The target was a cyclic nucleotide-binding domain-containing protein from Acetobacter malorum.

Target sequence: MFSALRLFDGVSKREKRVLLSSVKKTMFAPGVILFKKNDKPKNLWIVFDGIIHLRSPHPEKKENITVMSMITGDFLLPAAVVTRQPYLLEAYCASAATMLQIDANIIDVLCSLHSSFAAEAQ

Starting nanobody, numbered sequentially along the chain: QVQLQESGGGLVQPGGSLRLSCAASGSGAIIDYMGWYRQAPGKQREPVAISNREGDTIYAEPVKGRFTISRDNAQNKVYLQMNSLKPEDTAVYYCWLNNLEESSHSWGQGTQVTVSS

Co-folded model of the target and the binder:
């Protein structure tokens, strides 16, 4: 389980304020796709409330396989965001969800300035 | 559409000071973050300091206590006061901004800072 608390370990009070000013809180209806496989990350996503399925296409059927279910406090594929690599899974709102978003450019700056933040996000 | 213009670079002796300025012009879009990166010859561009709109700041470890970032939100300007300069501060310094709504960033053209005895 990824924990938001571990990603903030070693982050100073000033760094937290800079990070938090970039946070957007948005509500989504069930069925919304937050990002698709192979999308380049624009945000670090955190589940505030609801259930998000990380899904992959079934190799032989025209349907998706749920690989992980993410709940309150979970980050959605944070390693992809930190490394700026395309997502390997899509994120699907299995319920109505409230999400926090952090601009990936700000994450990139923090990771460049603070190596412990990058290690925790992997 | 937003253009960044740096100024204030130059040649200075170790222990000296310089003040860099950057003005953002173009669209009236709100600029959420402004800051400075630098790139020394043969090295990757690295962040030096950033500031959000509220004036909260983060500095790279090598410059803490020596450099101070500030910004003028009314004029969309950002400054970098560099004190106690060392030869390892020699680099091209780039102004940087980030727009949260579009999740986009822009770079200036750069201004050379050279610290040598």
């Amino acid at each position: 389980m990824f924990s938001a608390l571990r990603l903030f370990d070693g982050v100073s009070k000033r760094e937290k304020r800079v990070l938090l000013s970039s946070v957007k809180k948005t509500m989504f209806a069930p069925g919304v796709i937050l990002f698709k496989k192979n999308d380049k990350p624009k945000n670090l996503w955190i589940v505030f409330d609801g259930i998000i399925h990380l899904r992959s296409p079934h190799p032989e059927k025209k349907e998706n396989i749920t690989v992980m279910s993410m709940i309150t406090g979970d980050f959605l594929l944070p390693a992809a965001v930190v490394t700026r690599q395309p997502y390997l899974l899509e994120a699907y709102c299995a319920s109505a969800a409230t999400m926090l978003q952090i601009d990936a450019n700000i994450i990139d700056v923090l990771c460049s300035l603070h190596s412990s933040f990058a290690a925790e996000a992997q | 559409q937003v253009q960044l213009q740096e100024s204030g670079g130059g040649l200075v002796q170790p222990g000296g000071s310089l003040r860099l300025s950057c003005a953002a012009s173009g669209s009236g879009a709100i600029i959420d973050y402004m800051g400075w990166y630098r790139q020394a010859p043969g090295k990757q561009r690295e962040p030096v300091a950033i500031s959000n709109r509220e004036g909260d700041t983060i500095y790279a470890e090598p410059v803490k206590g020596r450099f101070t970032i500030s910004r003028d939100n009314a004029q969309n300007k950002v400054y970098l006061q560099m004190n106690s300069l060392k030869p390892e501060d020699t680099a091209v310094y780039y102004c940087w901004l980030n727009n949260l709504e579009e999740s986009s960033h822009s770079w200036g053209q750069g201004t050379q800072v050279t610290v040598s005895s």

All structures and binding outcomes here were estimated by computation, and none was measured.

## Variant 1: positions 58 and 59

Ile58→Asn with Tyr59→Val, both in CDR2, was likely a setback for predicted binding. In the starting design, Ile58 lay against the target's Glu15, Val18 and Leu113, while Tyr59 only grazed Leu113. The variant could not be docked with confidence. A polar amide probably suited this largely hydrophobic patch poorly, though either replacement could have been responsible. The starting design remained the current lead.

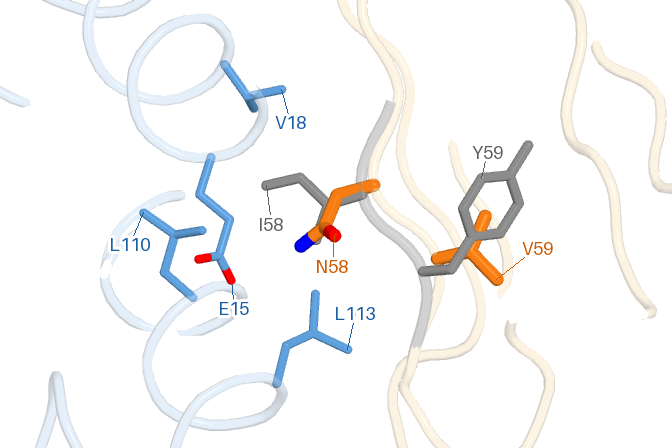
Ile58→Asn and Tyr59→Val laid onto the earlier pose near the target's Glu15, Val18, Leu110 and Leu113, with old side chains in gray, new ones in orange and target residues in blue. Each close-up shows one of several predicted models, with close polar atoms joined by dashes; the text counts only contacts that most of the models share.

## Variant 2: positions 58 and 96

For Ile58→Val with Trp96→Met, the predicted change in binding was a large decrease. Trp96 in CDR3 had rested on the target's Val109, and Ile58 on Glu15, Val18 and Leu113. No reliable pose emerged. Exchanging a broad, rigid ring for a flexible chain may have left Val109 poorly covered, but that replacement was not tested alone. Neither was kept.

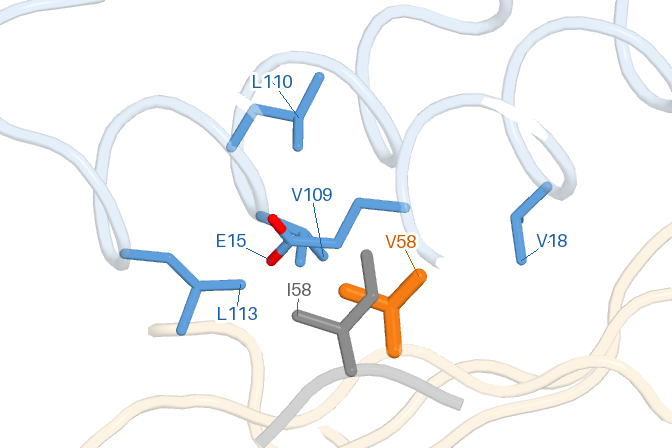
Ile58→Val with the target's Glu15, Val18, Val109, Leu110 and Leu113.

## Variant 3: positions 33 and 58

In silico, Tyr33→Phe with Ile58→Val raised affinity for the target. Tyr33 in CDR1 had contacted the target's Val18, Ser22 and Ile106, with hydrogen bonds to Ser21 and the backbone of Val18 and Ser22. Phe33 gave up those bonds but kept the packing and extended it to Ser21. Val58 retained the contacts of isoleucine and added the target's Leu110, while the binder's Asn98 gained contact with Ile106.

Slightly smaller, nonpolar side chains may have let the binder settle more snugly against the helices, although the credit could not be divided. Both replacements entered the current lead. Valine's presence here also pointed to Trp96→Met as the likelier problem in variant 2.

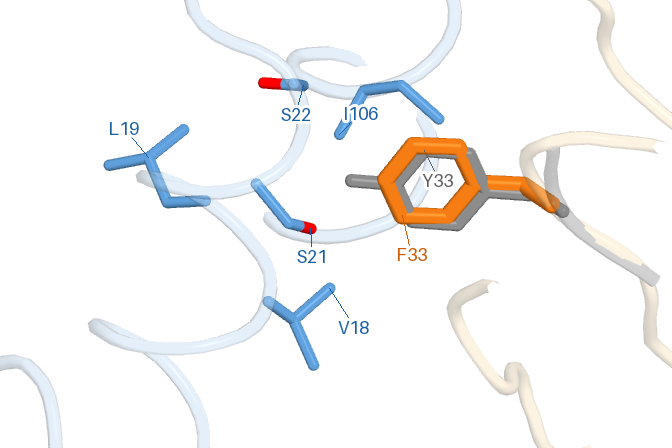
Tyr33→Phe with the target's Val18, Leu19, Ser21, Ser22 and Ile106.

## Variant 4: position 98

Asn98→Gln in CDR3 was likely a major setback for predicted binding. Asn98 had hydrogen-bonded to the target's Asp103 and Asn105 and touched Ile106. With glutamine, the complex could not be modelled confidently. The amide was preserved, so the extra methylene may have put it out of register with its partners. The current lead kept asparagine.

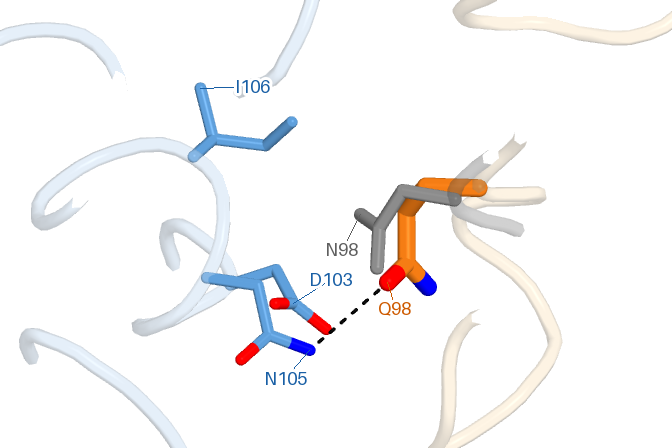
Asn98→Gln with the target's Asp103, Asn105 and Ile106.

## Variant 5: positions 58 and 59

The computed effect of Val58→Asn with Tyr59→His was a large decrease in binding. Val58 had nestled among the target's Glu15, Val18, Leu110 and Leu113, whereas Tyr59 merely brushed Leu113. The variant had no dependable pose and was dropped. Asparagine at 58 had now fared poorly with different partners at 59, suggesting that the patch needed a nonpolar side chain, though loss of Tyr59 was also common to both variants.

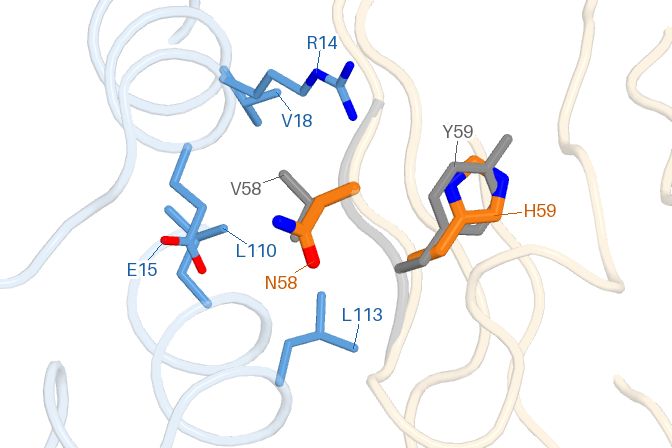
Val58→Asn and Tyr59→His laid onto the earlier pose near the target's Arg14, Glu15, Val18, Leu110 and Leu113.

## Variant 6: position 100

In the model, Leu100→His in CDR3 lowered affinity. Leu100 had leaned on the target's Ser22 and Asp103, with its backbone hydrogen-bonded to Lys24. His100 only rested against Lys24, and the binder's Asn98 lost its bond to the target's Asn105. The flat, polar ring apparently fitted this space less well and disturbed the loop. Leucine stayed.

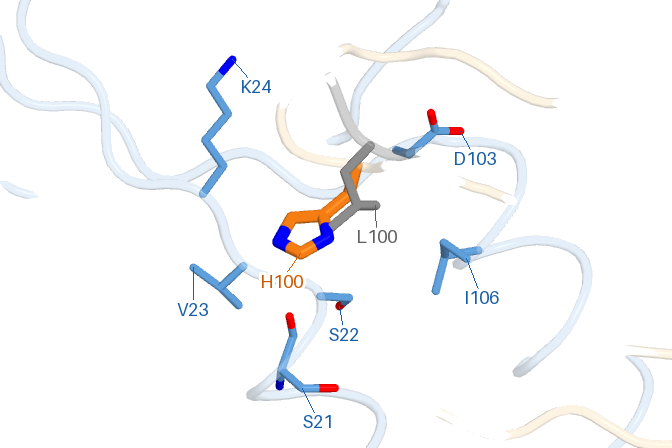
Leu100→His with the target's Ser21, Ser22, Val23, Lys24, Asp103 and Ile106.

## Variant 7: positions 50 and 101

Ile50→Leu with Glu101→Trp was likely a severe setback for predicted binding. Ile50 in CDR2 had sat against the target's Val109, and Glu101 in CDR3 had scarcely reached Lys24. No trustworthy complex was obtained. Leucine's different branching may have spoiled a close fit, or the bulky tryptophan may have displaced CDR3. The pair was discarded without separating these possibilities.

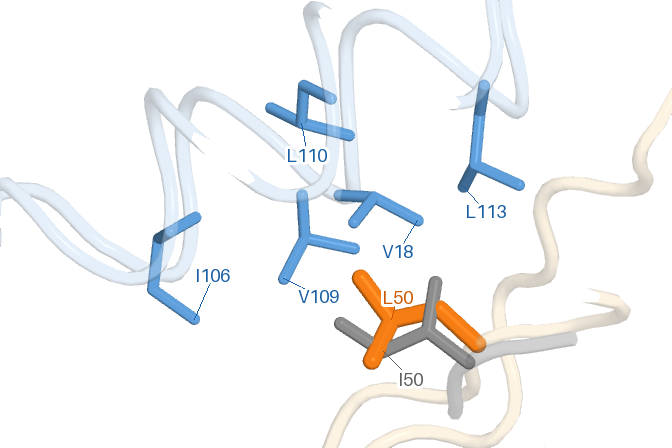
Ile50→Leu with the target's Val18, Ile106, Val109, Leu110 and Leu113.

## Variant 8: position 56

For Asp56→Thr in CDR2, the predicted change in binding was a decrease. Asp56 had lain against the target's Arg17 and formed a salt bridge with it. Thr56 touched Arg14, Arg17 and Val18, but had no charge to offer. The binder's Phe33 also lost contact with the target's Ser21, and Val58 with Leu110. Broader local packing seemingly could not make up for the ion pair, and aspartate was retained.

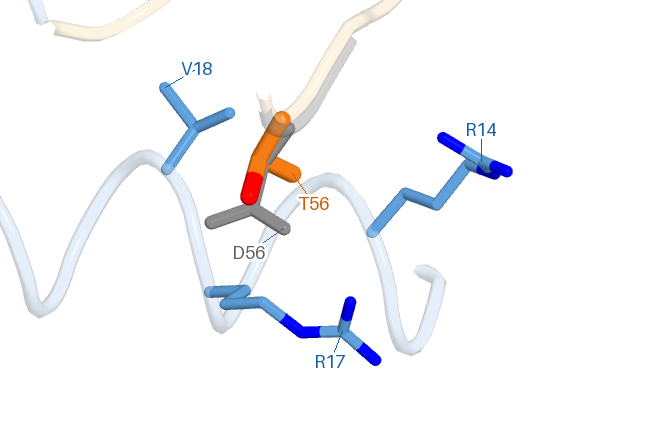
Asp56→Thr with the target's Arg14, Arg17 and Val18.

## Variant 9: position 33

In silico, Phe33→Met sharply lowered affinity. The phenyl ring had covered the target's Val18, Ser21, Ser22 and Ile106, and without it the binder could not be placed with confidence. Methionine was also hydrophobic, so this site probably required the breadth and rigidity of a ring. The current lead was unchanged.

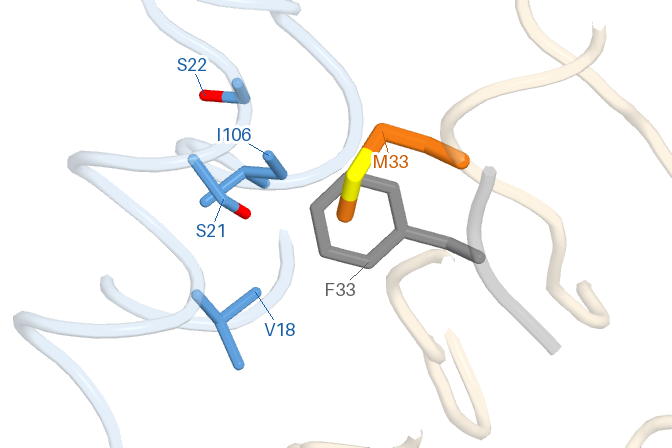
Phe33→Met with the target's Val18, Ser21, Ser22 and Ile106.

## Variant 10: position 98

Asn98→Tyr was likely an improvement in predicted binding. Like asparagine, Tyr98 hydrogen-bonded to the target's Asp103 and Asn105 and touched Ile106, but it also packed against Asp103 and Asn105. Elsewhere, the binder's Ile50 gained contact with the target's Leu113, while Phe33 lost Ser21. A rigid ring that added surface while preserving the polar bonds plausibly explained the gain. Given the result with glutamine, geometry seemed to matter more than length. Tyr98 joined the current lead.

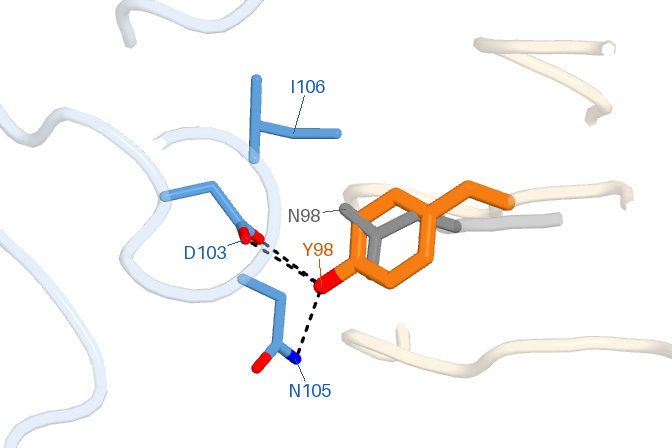
Asn98→Tyr with the target's Asp103, Asn105 and Ile106.

## Variant 11: position 98

The modelled effect of Tyr98→Met was a steep decrease in binding. Met98 still lay against the target's Asp103, Asn105 and Ile106, but lacked tyrosine's hydrogen bonds to Asp103 and Asn105. The binder's Leu100 also lost contact with Asp103. Covering these polar groups without bonding to them was probably costly, and tyrosine stayed.

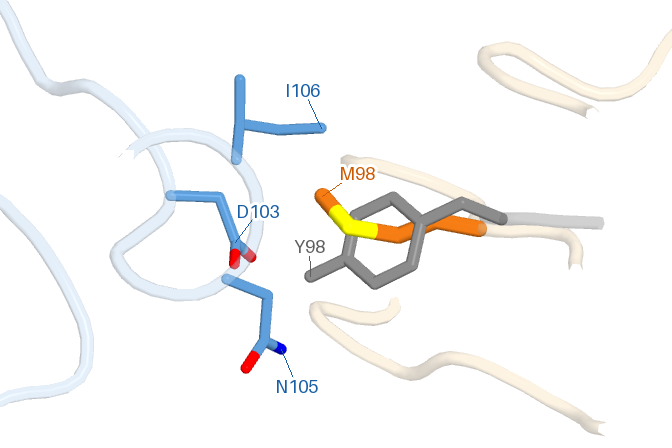
Tyr98→Met with the target's Asp103, Asn105 and Ile106.

## Variant 12: positions 57 and 58

By calculation, Thr57→Asp with Val58→Lys greatly lowered affinity. Thr57 in CDR2 had only skimmed the target's Arg14 and Val18, while Val58 contacted Glu15, Val18, Leu110, Leu113 and His114. The variant yielded no convincing pose. Burying lysine's charge among hydrophobic residues was a plausible cause, despite the nearby Glu15, though the aspartate may have contributed. Neither replacement was carried forward.

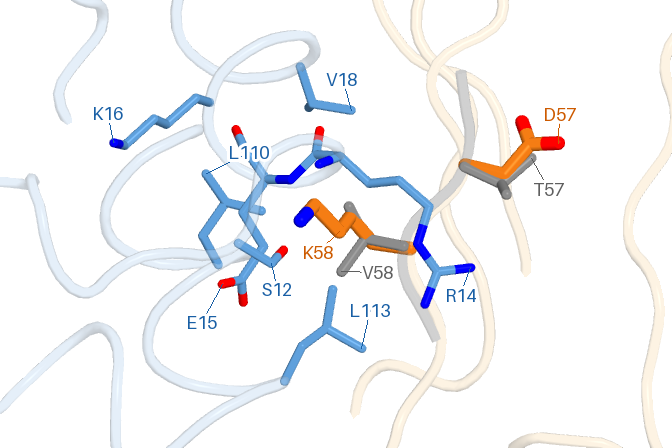
Thr57→Asp and Val58→Lys laid onto the earlier pose near the target's Arg14, Glu15, Val18, Leu110 and Leu113.

## Variant 13: positions 33 and 50

Phe33→Leu with Ile50→Ala was likely a major setback for predicted binding. Phe33 had pressed against the target's Val18, Ser22 and Ile106, and Ile50 against Val109 and Leu113. The variant's placement was unreliable. Both replacements removed hydrophobic bulk and may have left gaps in the middle of the interface, but their shares of the loss were unknown. The current lead stood.

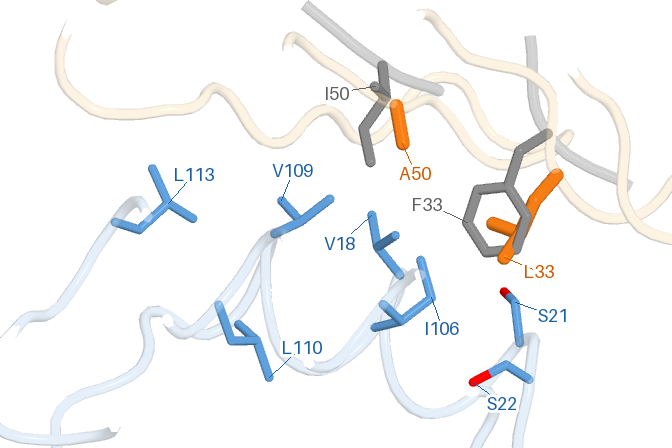
Phe33→Leu and Ile50→Ala with the target's Val18, Ser21, Ser22, Ile106, Val109, Leu110 and Leu113.

## Variant 14: positions 33 and 100

For Phe33→Met with Leu100→Phe, the predicted change in binding was a large decrease. Met33 held on to the target's Val18 but lost Ser22 and Ile106. Where Leu100 had touched Ser22 and Asp103, Phe100 met Ser21, Ser22 and Ile106 and made a backbone hydrogen bond to Lys24. The new ring thus covered some of the surface vacated by Phe33, apparently without compensating. Since Met33 alone had already fared badly, this said little about Phe100 itself. Both were dropped.

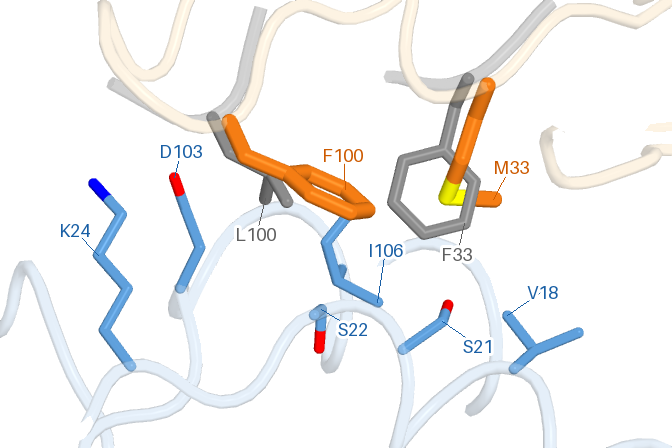
Phe33→Met and Leu100→Phe with the target's Val18, Ser21, Ser22, Lys24, Asp103 and Ile106.

## Variant 15: position 56

In silico, Asp56→Lys lowered affinity substantially. The salt bridge to the target's Arg17 disappeared and the binder adopted a different pose, with Lys56 lying against Leu113 and His114 and hydrogen-bonding to the Leu113 backbone. Repulsion from Arg17 probably disfavored the original arrangement. Together with the threonine result, this argued for a negative charge here, and Asp56 remained.

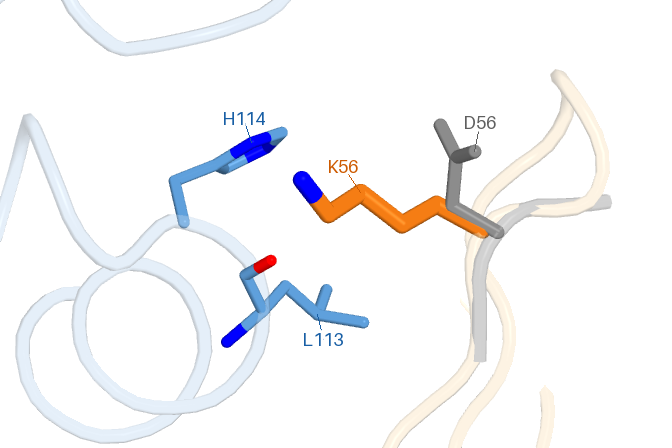
Asp56→Lys with the target's Leu113 and His114, the old binder laid onto the new pose.

## Variant 16: position 103

Ser103→Gln in the binder's CDR3 was likely an improvement in predicted binding. In the current lead, serine had hydrogen-bonded only to the target's Asp103. Glutamine kept that bond, packed against the same aspartate, and also bonded to Asn43 and the backbone of Lys42. The binder's framework residue Pro47 gained contact with the target's Val109 as well. A longer side chain able to both donate and accept hydrogen bonds seemed well suited to this polar edge, and Gln103 was carried forward.

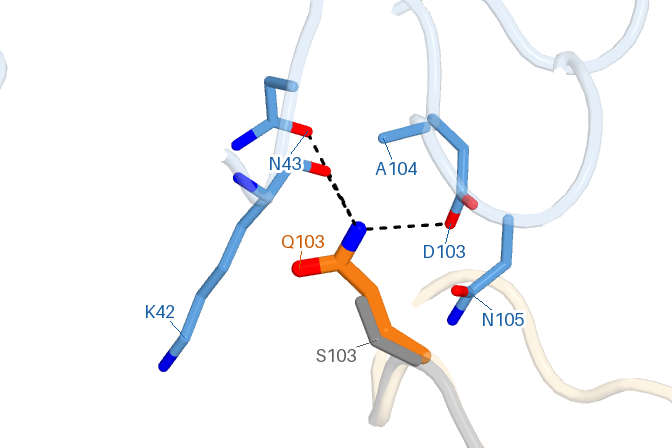
Ser103→Gln with the target's Lys42, Asn43, Asp103, Ala104 and Asn105.

## Variant 17: position 33

The computed effect of Phe33→Ile was a decrease in binding. Ile33 made only glancing contact with the target's Val18, Ser22 and Ile106, which the ring had covered. The binder's Glu101 gained a backbone hydrogen bond to the target's Lys24, but Pro47 lost contact with Val109, Val58 lost Leu110, and Tyr98 lost its bond to Asn105. The shorter, branched side chain appeared to underfill the site and loosen the wider interface. Phenylalanine was kept.

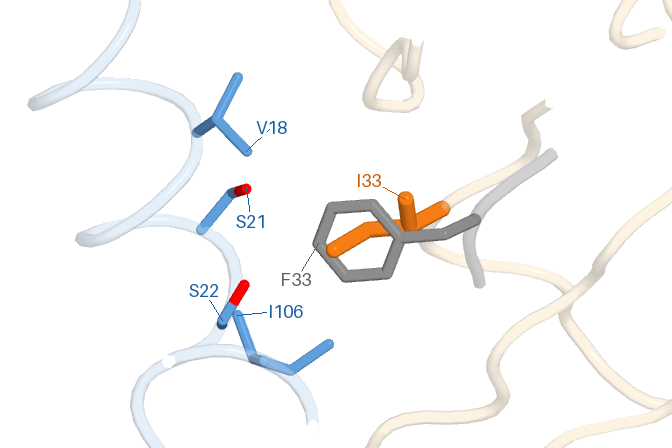
Phe33→Ile with the target's Val18, Ser21, Ser22 and Ile106.

## The final design

Variant 16 was the best design overall, carrying Tyr33→Phe, Ile58→Val, Asn98→Tyr and Ser103→Gln. It had a confidently modelled interface and was predicted to bind far better than the starting nanobody.

Final sequence: QVQLQESGGGLVQPGGSLRLSCAASGSGAIIDFMGWYRQAPGKQREPVAISNREGDTVYAEPVKGRFTISRDNAQNKVYLQMNSLKPEDTAVYYCWLYNLEEQSHSWGQGTQVTVSS

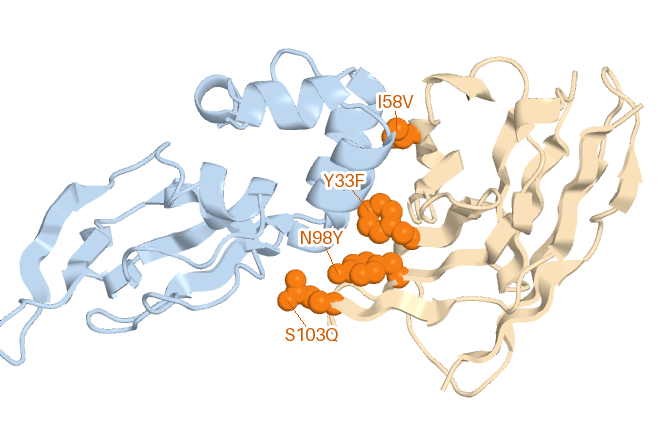
The whole final complex, with the target in pale blue, the binder in pale orange and the side chains that differ from the start as orange spheres.

## What the target wanted from a binder

The predictions favored close hydrophobic packing over the target's helices. Binder position 33 needed an aromatic ring against Val18, Ser22 and Ile106, with phenylalanine in the best design. Position 58 suited a compact nonpolar residue such as valine beside Val18, Leu110 and Leu113. The binder's Ile50 and Trp96 covered the target's Val109 and seemed worth preserving, although they were only replaced in paired variants. Its Pro47, Asn52 and His105 also contacted the target but were never varied.

Around this core, the predictions favored specific polar partners. Aspartate at binder position 56 paired with the target's Arg17, tyrosine at 98 both covered and bonded to Asp103 and Asn105, and glutamine at 103 reached Lys42, Asn43 and Asp103. Leucine at 100 fitted against the target's Ser22 and Asp103.

The predictions argued against aliphatic or flexible side chains at binder position 33, threonine or especially lysine at 56, glutamine or methionine at 98, and histidine at 100. On the weaker evidence of paired replacements, they also argued against polar or charged residues at 58.